Q: The target is a DUF6017 domain-containing protein from Eubacteriales, possibly just one domain of it.

Target sequence: MDRIELTDAYREIIKENIEYDCMVSRYGKERLDETMELMLEVVLSKRPYIRIAGDDFPREVVKGRFLKINSGHLEYVFDCIDKNTTKVGNIKAYLMAALYNAPATMDSYYRAEVNHDLYGC

Starting nanobody, numbered sequentially: QVQLQESGGGLVQPGGSLRLSCAASGSITSLTIVGWYRQAPGKQREPVAISQDEDRTRYAEPVKGRFTISRDNAQNKVYLQMNSLKPEDTAVYYCWLDDISTTDPSWGQGTQVTVSS

Here is the predicted structure of the unmutated complex.
Amino acid sequence: MDRIELTDAYREIIKENIEYDCMVSRYGKERLDETMELMLEVVLSKRPYIRIAGDDFPREVVKGRFLKINSGHLEYVFDCIDKNTTKVGNIKAYLMAALYNAPATMDSYYRAEVNHDLYGC
Amino acid sequence: QVQLQESGGGLVQPGGSLRLSCAASGSITSLTIVGWYRQAPGKQREPVAISQDEDRTRYAEPVKGRFTISRDNAQNKVYLQMNSLKPEDTAVYYCWLDDISTTDPSWGQGTQVTVSS
């Protein structure tokens, strides 16, 4: 049996990780479902490499990052998209890159902000 | 590939309890996702309970409050405690395991649970 047979299980995992029930009231069902289904497609992918921002990454690396995405990461990504006034030619690829980078970007930002508070006082 | 073997199924009266066990031939770690699916006659397999890690669990609505998934990483075992069993819980129950480092999940052969008077 392969990972595709776990589709329903991984959908429940993603819902738990992003706090779907809370987030759906904030961002709407259509937008949240589209994002969740993209995440699900990535997590269930059988391709050995997944293209992110023009580079190929091992599927296991991409899966691991996507399973770390929480409600805070999703809020950050949606805020970035909503503030972007530039037309995007490939919204799916843009969303994938934003989701992939959110855990790392937010961790670096959060660490820098904490260090500034500790040393900038 | 990790091999999985379920046990603990059987025939039980409505309102009864069963404890399913799943023995894994490989390591269960904090990076290992484990769970239980079930398949009733004439129906598709459906998720029952999921343990993402030592801290996070999720249950299907029909079993919330009645079923408890647990794991013993030291013994490489997964359990499903099933209380207040109902006839609609009759199914073959499958243990599954998916590790971030593997390409395909592991499934057990299944154990039959029958809830009948």

All structures and outcomes here are computed, with a model scoring each interface, and none is measured.

What does Pro105Leu, in the binder's CDR3, do?

A: It is predicted to diminish binding. Proline lies against Met1, Asp2, Arg3 and Leu6, where the target's N-terminus enters a helix, while leucine keeps only Met1 and Leu6. Binder Tyr37 also loses a hydrogen bond to the backbone of target Ala9. Proline stays.

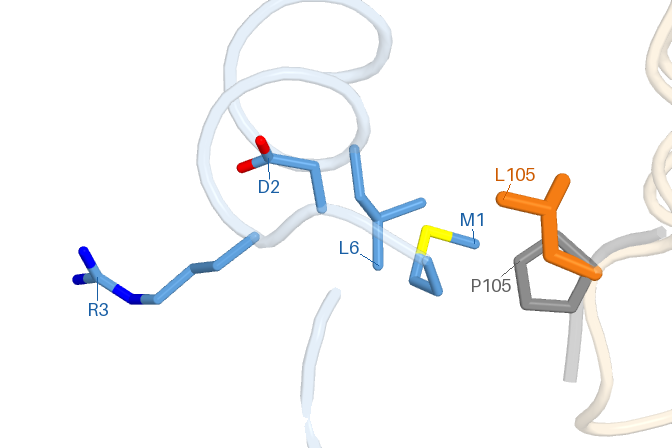
Pro105Leu is shown beside target Met1, Asp2, Arg3 and Leu6, with the old side chain gray, the new one orange and target residues blue. In every panel, a dashed line is a polar contact in that particular model; a bond that most other predictions lack is treated as absent in the text.

Q: What about Trp96Phe, also in CDR3?

A: This design is inferior by the score. Tryptophan covers both Leu6 and Ala9 on the target helix, whereas phenylalanine reaches only Leu6. The smaller ring probably leaves part of this hydrophobic patch uncovered, so tryptophan remains.

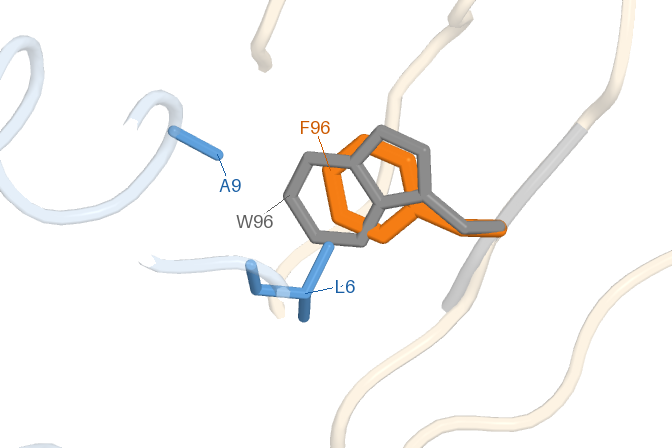
Trp96Phe is shown with target Leu6 and Ala9.

Q: How does Asp98Asn fare in the same loop?

A: It is expected to reduce affinity greatly. Aspartate forms salt bridges with target Arg3 and Lys63, hydrogen-bonds to Tyr10 and rests against Leu6. With asparagine, the model finds no reliable binding arrangement. The two side chains are similar in size and shape, which suggests that the negative charge is what matters.

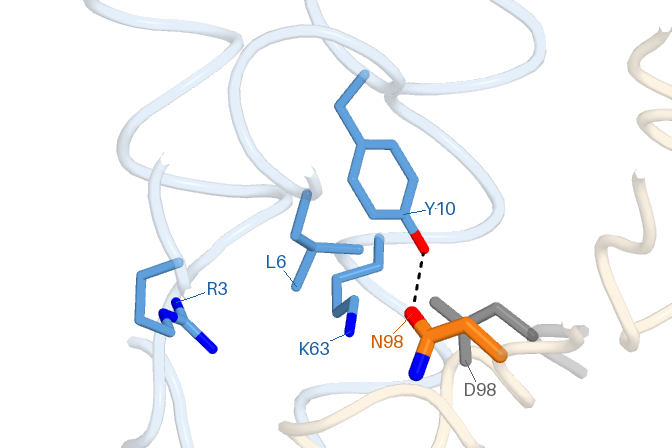
Asp98Asn is shown with target Arg3, Leu6, Tyr10 and Lys63.

Q: And Ile100Leu, further along CDR3?

A: It is predicted to boost binding, making this the best design so far. Isoleucine touches target Gly64, while leucine settles against Lys63 and Leu67 in that helix. Binder Arg56 gains a hydrogen bond to the backbone of target Leu67, and binder Thr103 gains one to target Arg59, though the Asp98 salt bridge to target Lys63 goes. Branching farther from the backbone may let leucine fit this surface better.

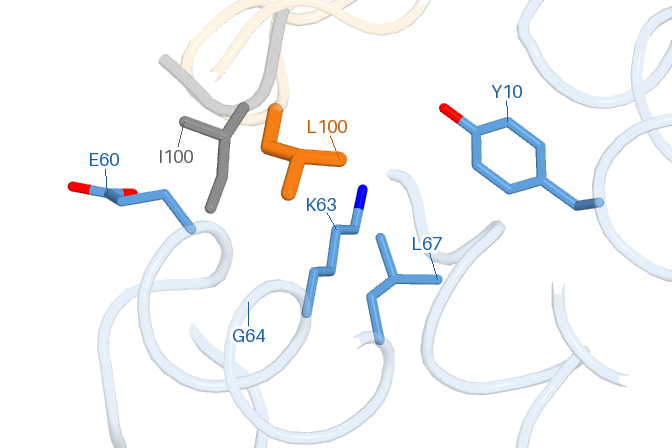
Ile100Leu is shown with target Tyr10, Glu60, Lys63, Gly64 and Leu67.

Q: With that carried forward, what does Leu100Arg do?

A: The design is far inferior by the score. Arginine only grazes target Glu60, Lys63 and Leu67, and both hydrogen bonds that came with leucine disappear. A positive charge probably sits poorly beside a lysine and a hydrophobic leucine, even with a glutamate nearby.

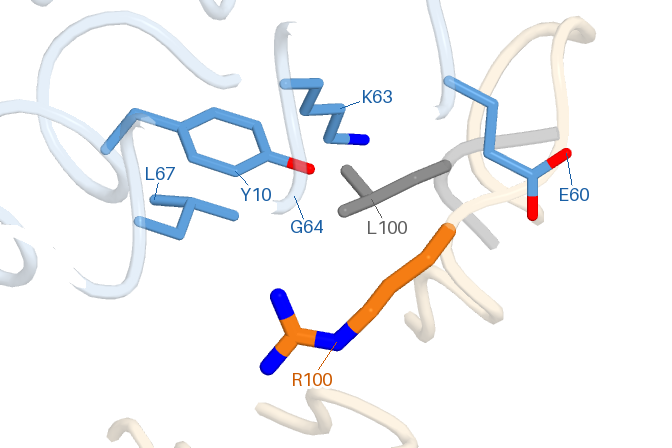
Leu100Arg is shown with target Tyr10, Glu60, Lys63, Gly64 and Leu67.

Q: What happens with Leu100Pro?

A: The mutation is expected to reduce affinity. Proline merely brushes target Arg59, Glu60 and Lys63, and binder Thr103 loses its hydrogen bond to Arg59. The ring seems too short to reach target Leu67 as leucine does.

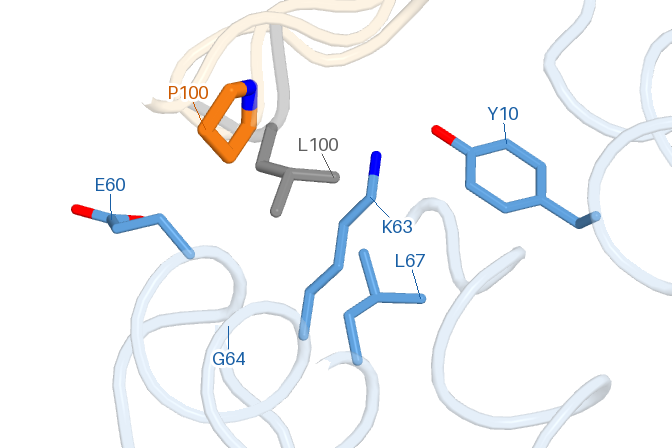
Leu100Pro is shown with target Tyr10, Glu60, Lys63, Gly64 and Leu67.

Q: And Leu100Met?

A: Methionine is predicted to diminish binding. It meets target Lys63 and Leu67 just as leucine does, and binder Asp98 even regains its salt bridge to Lys63, so the contacts do not explain the result. One possibility is that a flexible chain costs more to hold in place.

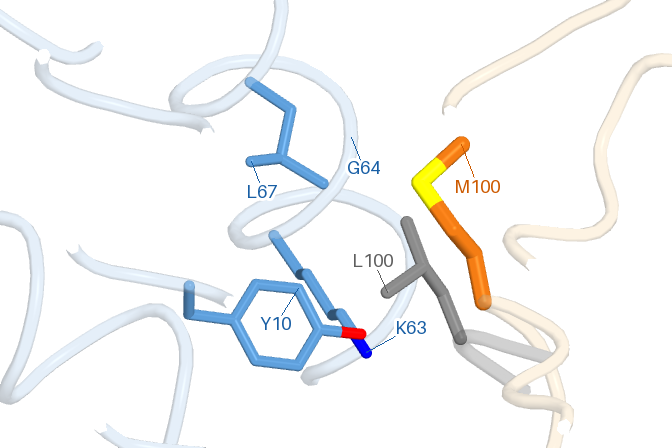
Leu100Met is shown with target Tyr10, Lys63, Gly64 and Leu67.

Q: How does Pro105Thr compare with the best design so far?

A: It is about level by the score and is not adopted. Proline here touches target Asp2, Arg3 and Leu6, threonine only Leu6, and binder Asp98 loses its salt bridge to Arg3. New contacts may compensate, including binder Leu31 against target Glu60 and a salt bridge from binder Lys64 to target Glu16.

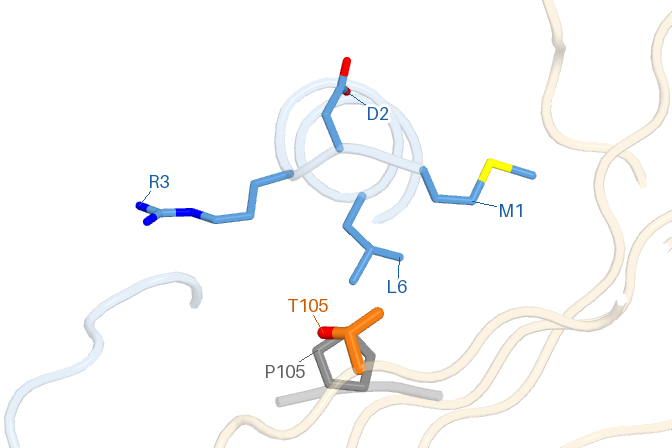
Pro105Thr is shown with target Met1, Asp2, Arg3 and Leu6.

Q: What does Leu100Phe give?

A: A design that is inferior by the score. The ring retains target Lys63 and Leu67 and adds Arg3, Tyr10 and Glu60, while its backbone hydrogen-bonds to Arg59. In the binder's framework, however, Tyr37 loses its hydrogen bond to the backbone of target Ala9, and Pro47 leaves target Asp8 and Ala9. The bulkier ring may shift the binder, gaining locally at a cost elsewhere. Leucine stays.

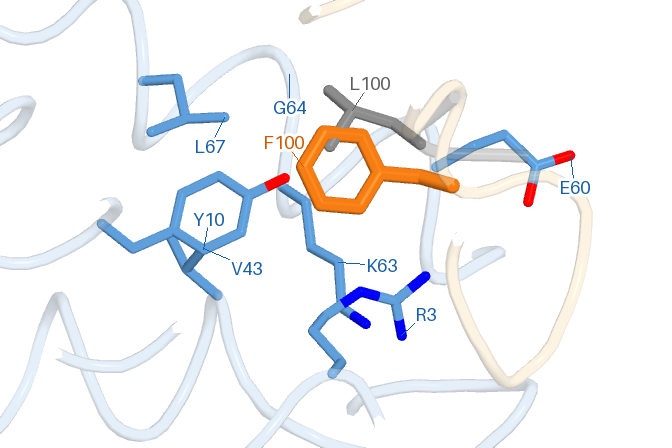
Leu100Phe is shown with target Arg3, Tyr10, Val43, Glu60, Lys63, Gly64 and Leu67.

Q: Turning to CDR2, what about Arg58Thr?

A: It is expected to enhance affinity and joins Leu100 in the best design so far. Arginine forms salt bridges with target Glu12 and Glu16 and a hydrogen bond to the Glu12 backbone, whereas threonine simply rests against both glutamates. The contacts alone do not account for the gain. Surface salt bridges may repay little of the cost of shedding water and immobilizing a long side chain.

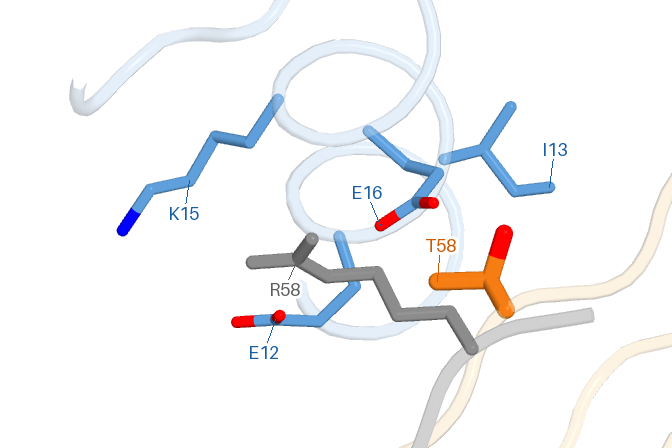
Arg58Thr is shown with target Glu12, Ile13, Lys15 and Glu16.

Q: How does Ile33Val, in CDR1, fare?

A: This design is superior by the score and becomes the best design so far. Both side chains lie against target Tyr10, so the contacts offer no clear reason. Valine is one carbon smaller and may sit more comfortably against the aromatic ring.

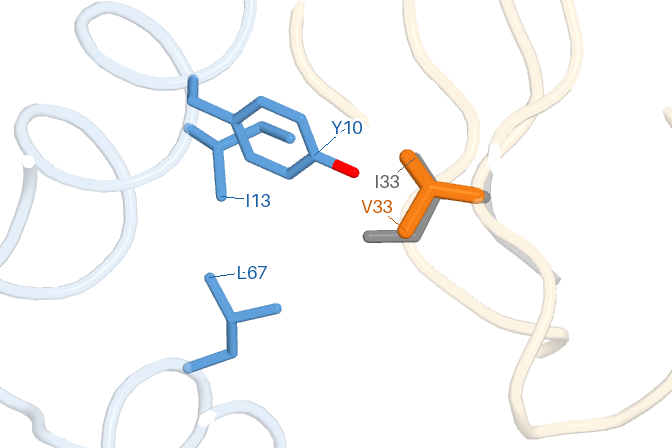
Ile33Val is shown with target Tyr10, Ile13 and Leu67.

Q: And Ile50Val, in CDR2?

A: It is predicted to leave binding about unchanged, so isoleucine is retained. Isoleucine touches target Ala9 and Ile13, and valine keeps only Ile13. This residue's contact with Ala9 appears to contribute little.

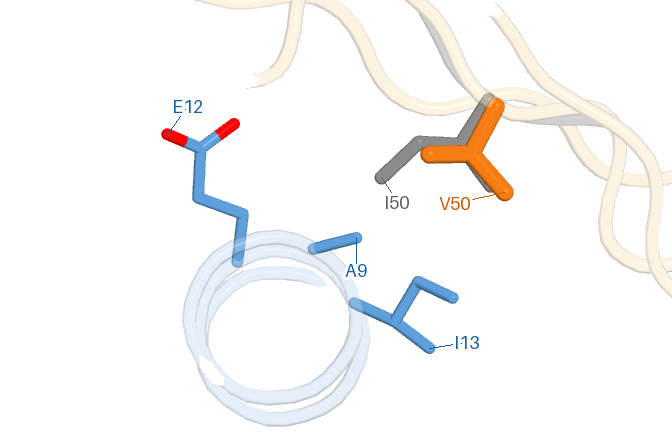
Ile50Val is shown with target Ala9, Glu12 and Ile13.

Q: What does Asp98Phe do?

A: It is predicted to diminish binding sharply, and the binder can no longer be placed on the target with confidence. Aspartate provides a salt bridge to target Arg3 and a hydrogen bond to Tyr10, besides touching Leu6. A phenyl ring can supply neither polar interaction, which probably explains the loss.

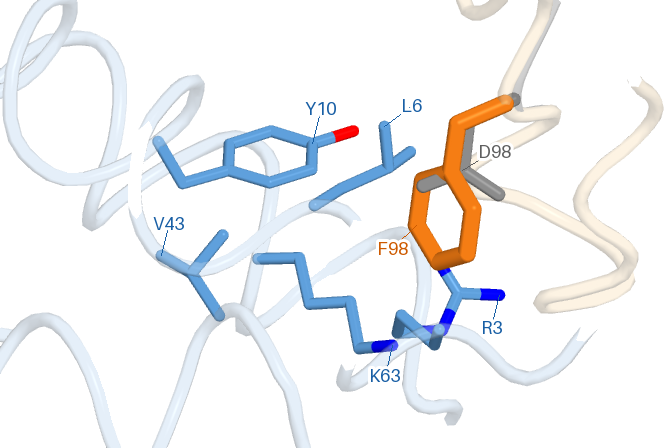
Asp98Phe, laid onto the earlier design's pose, is shown with target Arg3, Leu6, Tyr10, Val43 and Lys63.

Q: What about Pro105Asn?

A: Asparagine is expected to reduce affinity. Of proline's contacts with target Met1, Asp2, Arg3 and Leu6, only Leu6 survives. Binder Asp98 loses its salt bridge to Arg3, and binder Tyr37 parts from Leu6. Threonine has similar losses without a penalty, so these are at most a partial explanation.

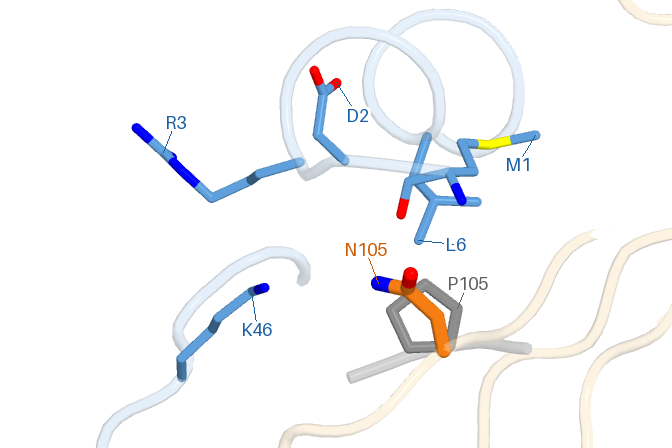
Pro105Asn is shown with target Met1, Asp2, Arg3, Leu6 and Lys46.

Q: And Pro105Gln?

A: It is inferior by the score. Glutamine likewise touches only target Leu6, with the same losses at binder Asp98 and Tyr37, and binder Leu100 slips off target Glu60. Proline's rigid ring may help hold CDR3 against the target's N-terminus. Threonine, whose branching also restricts the backbone, might substitute better than leucine or the amides.

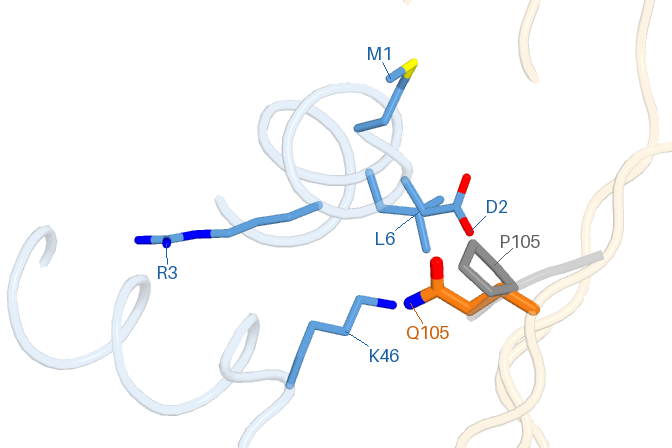
Pro105Gln is shown with target Met1, Asp2, Arg3, Leu6 and Lys46.

Q: How does Thr58Tyr compare?

A: Affinity is expected to stay about the same, and threonine remains. Threonine touches target Glu12 and Glu16, while tyrosine gives up Glu16 but both contacts and hydrogen-bonds to Glu12. The position seems to accept small or large uncharged side chains that carry a hydroxyl.

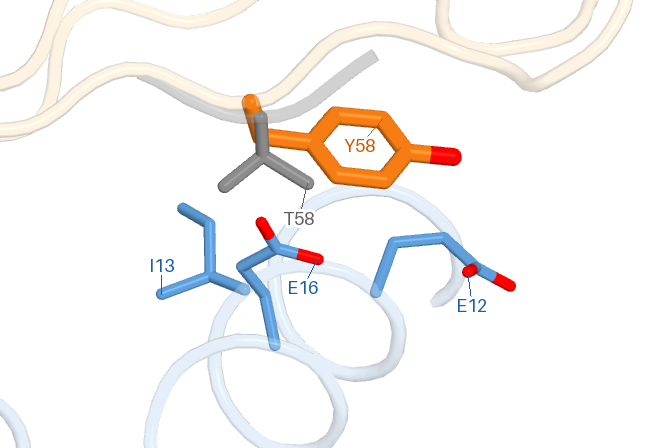
Thr58Tyr is shown with target Glu12, Ile13 and Glu16.

Q: What happens with Leu100Ile, restoring the starting residue?

A: The reversal is predicted to diminish binding. Leucine now lies against target Glu60, Lys63 and Leu67, and isoleucine misses Leu67. Binder Ser101 also loses its contact with Glu60 and its backbone hydrogen bond to target Arg59, although binder Thr102 picks up a similar bond. The preference for leucine thus holds with Val33 and Thr58 present, and it is kept.

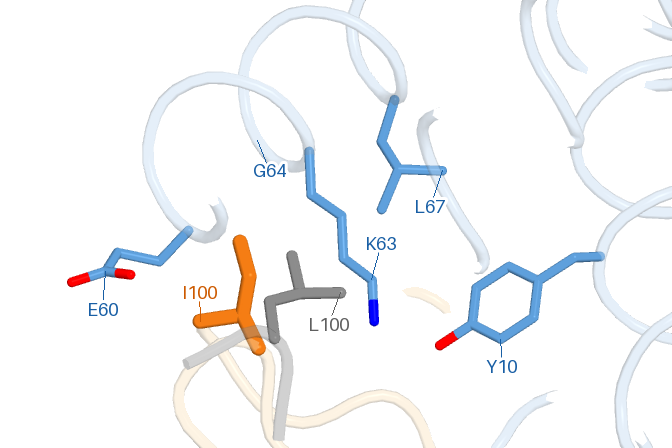
Leu100Ile is shown with target Tyr10, Glu60, Lys63, Gly64 and Leu67.

Q: And Asp98Arg?

A: This design is far inferior by the score, and no dependable complex emerges. The mutation replaces the acid that pairs with target Arg3 and hydrogen-bonds to Tyr10 with a long, positive side chain that would probably repel Arg3. Together with asparagine and phenylalanine, it points to a need for negative charge here.

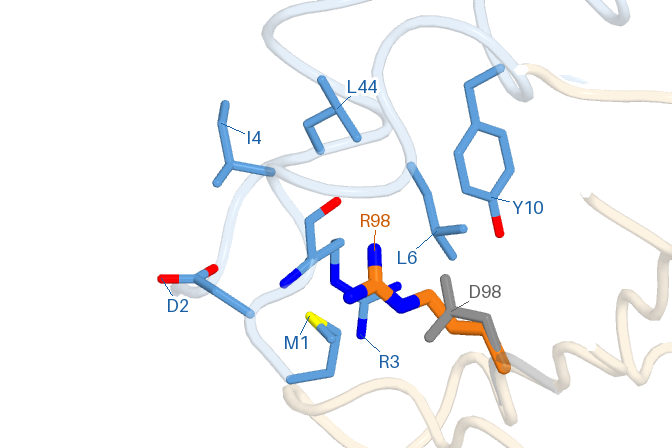
Asp98Arg, laid onto the earlier design's pose, is shown with target Met1, Asp2, Arg3, Ile4, Leu6, Tyr10 and Leu44.

Q: What does Trp96Val do?

A: It is expected to reduce affinity. Where tryptophan spans target Leu6 and Ala9, valine hardly reaches Leu6. Binder Tyr37 also loses its hold on Ala9, and binder Pro47 leaves target Asp8. As with phenylalanine, the smaller side chain seems unable to cover the patch, so tryptophan stays.

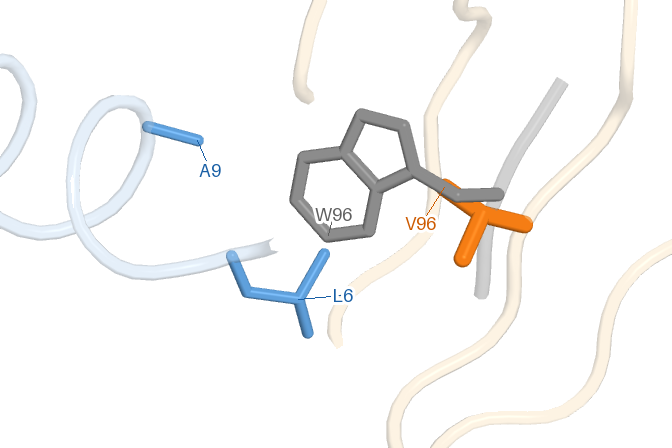
Trp96Val is shown with target Leu6 and Ala9.

Q: Which design is best overall?

A: The one combining Ile33Val, Arg58Thr and Ile100Leu. It is far superior to the starting nanobody by the score, and its interface is modelled with confidence.

Final sequence: QVQLQESGGGLVQPGGSLRLSCAASGSITSLTVVGWYRQAPGKQREPVAISQDEDRTTYAEPVKGRFTISRDNAQNKVYLQMNSLKPEDTAVYYCWLDDLSTTDPSWGQGTQVTVSS

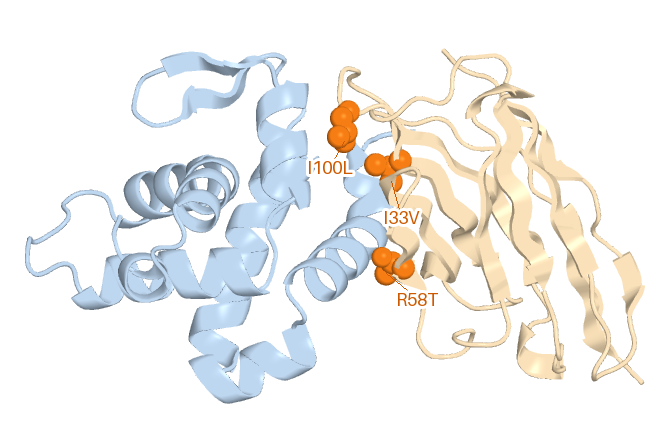
The whole final complex is shown with the target pale blue, the binder pale orange and the side chains that differ from the start as orange spheres.

Q: What does this target want from a binder?

A: The predictions favor a CDR3 built around Asp98, which pairs with target Arg3 and hydrogen-bonds to Tyr10. They favor the broad ring of Trp96 over target Leu6 and Ala9, and a medium, branched hydrophobe, Leu100, against target Glu60, Lys63 and Leu67. Binder Pro105 suits the target's N-terminus, with threonine a comparable alternative.

Outside CDR3, they favor a small hydrophobe, Val33, against target Tyr10, and uncharged threonine or tyrosine at binder position 58, beside target Glu12. Either isoleucine or valine serves at binder position 50, against target Ile13. Framework Tyr37, Pro47 and Trp107 also meet the target's N-terminal stretch, though their importance is untested.

The predictions argue most strongly against removing the charge at binder position 98 or placing arginine at 100. They also disfavor shrinking Trp96, swapping Leu100 for isoleucine, methionine, proline or phenylalanine, and putting leucine or an amide at 105. Extra contacts are not enough by themselves: Phe100 touches more of the target and Arg58 makes more salt bridges, yet each is predicted to bind less well than the smaller residue in the final design.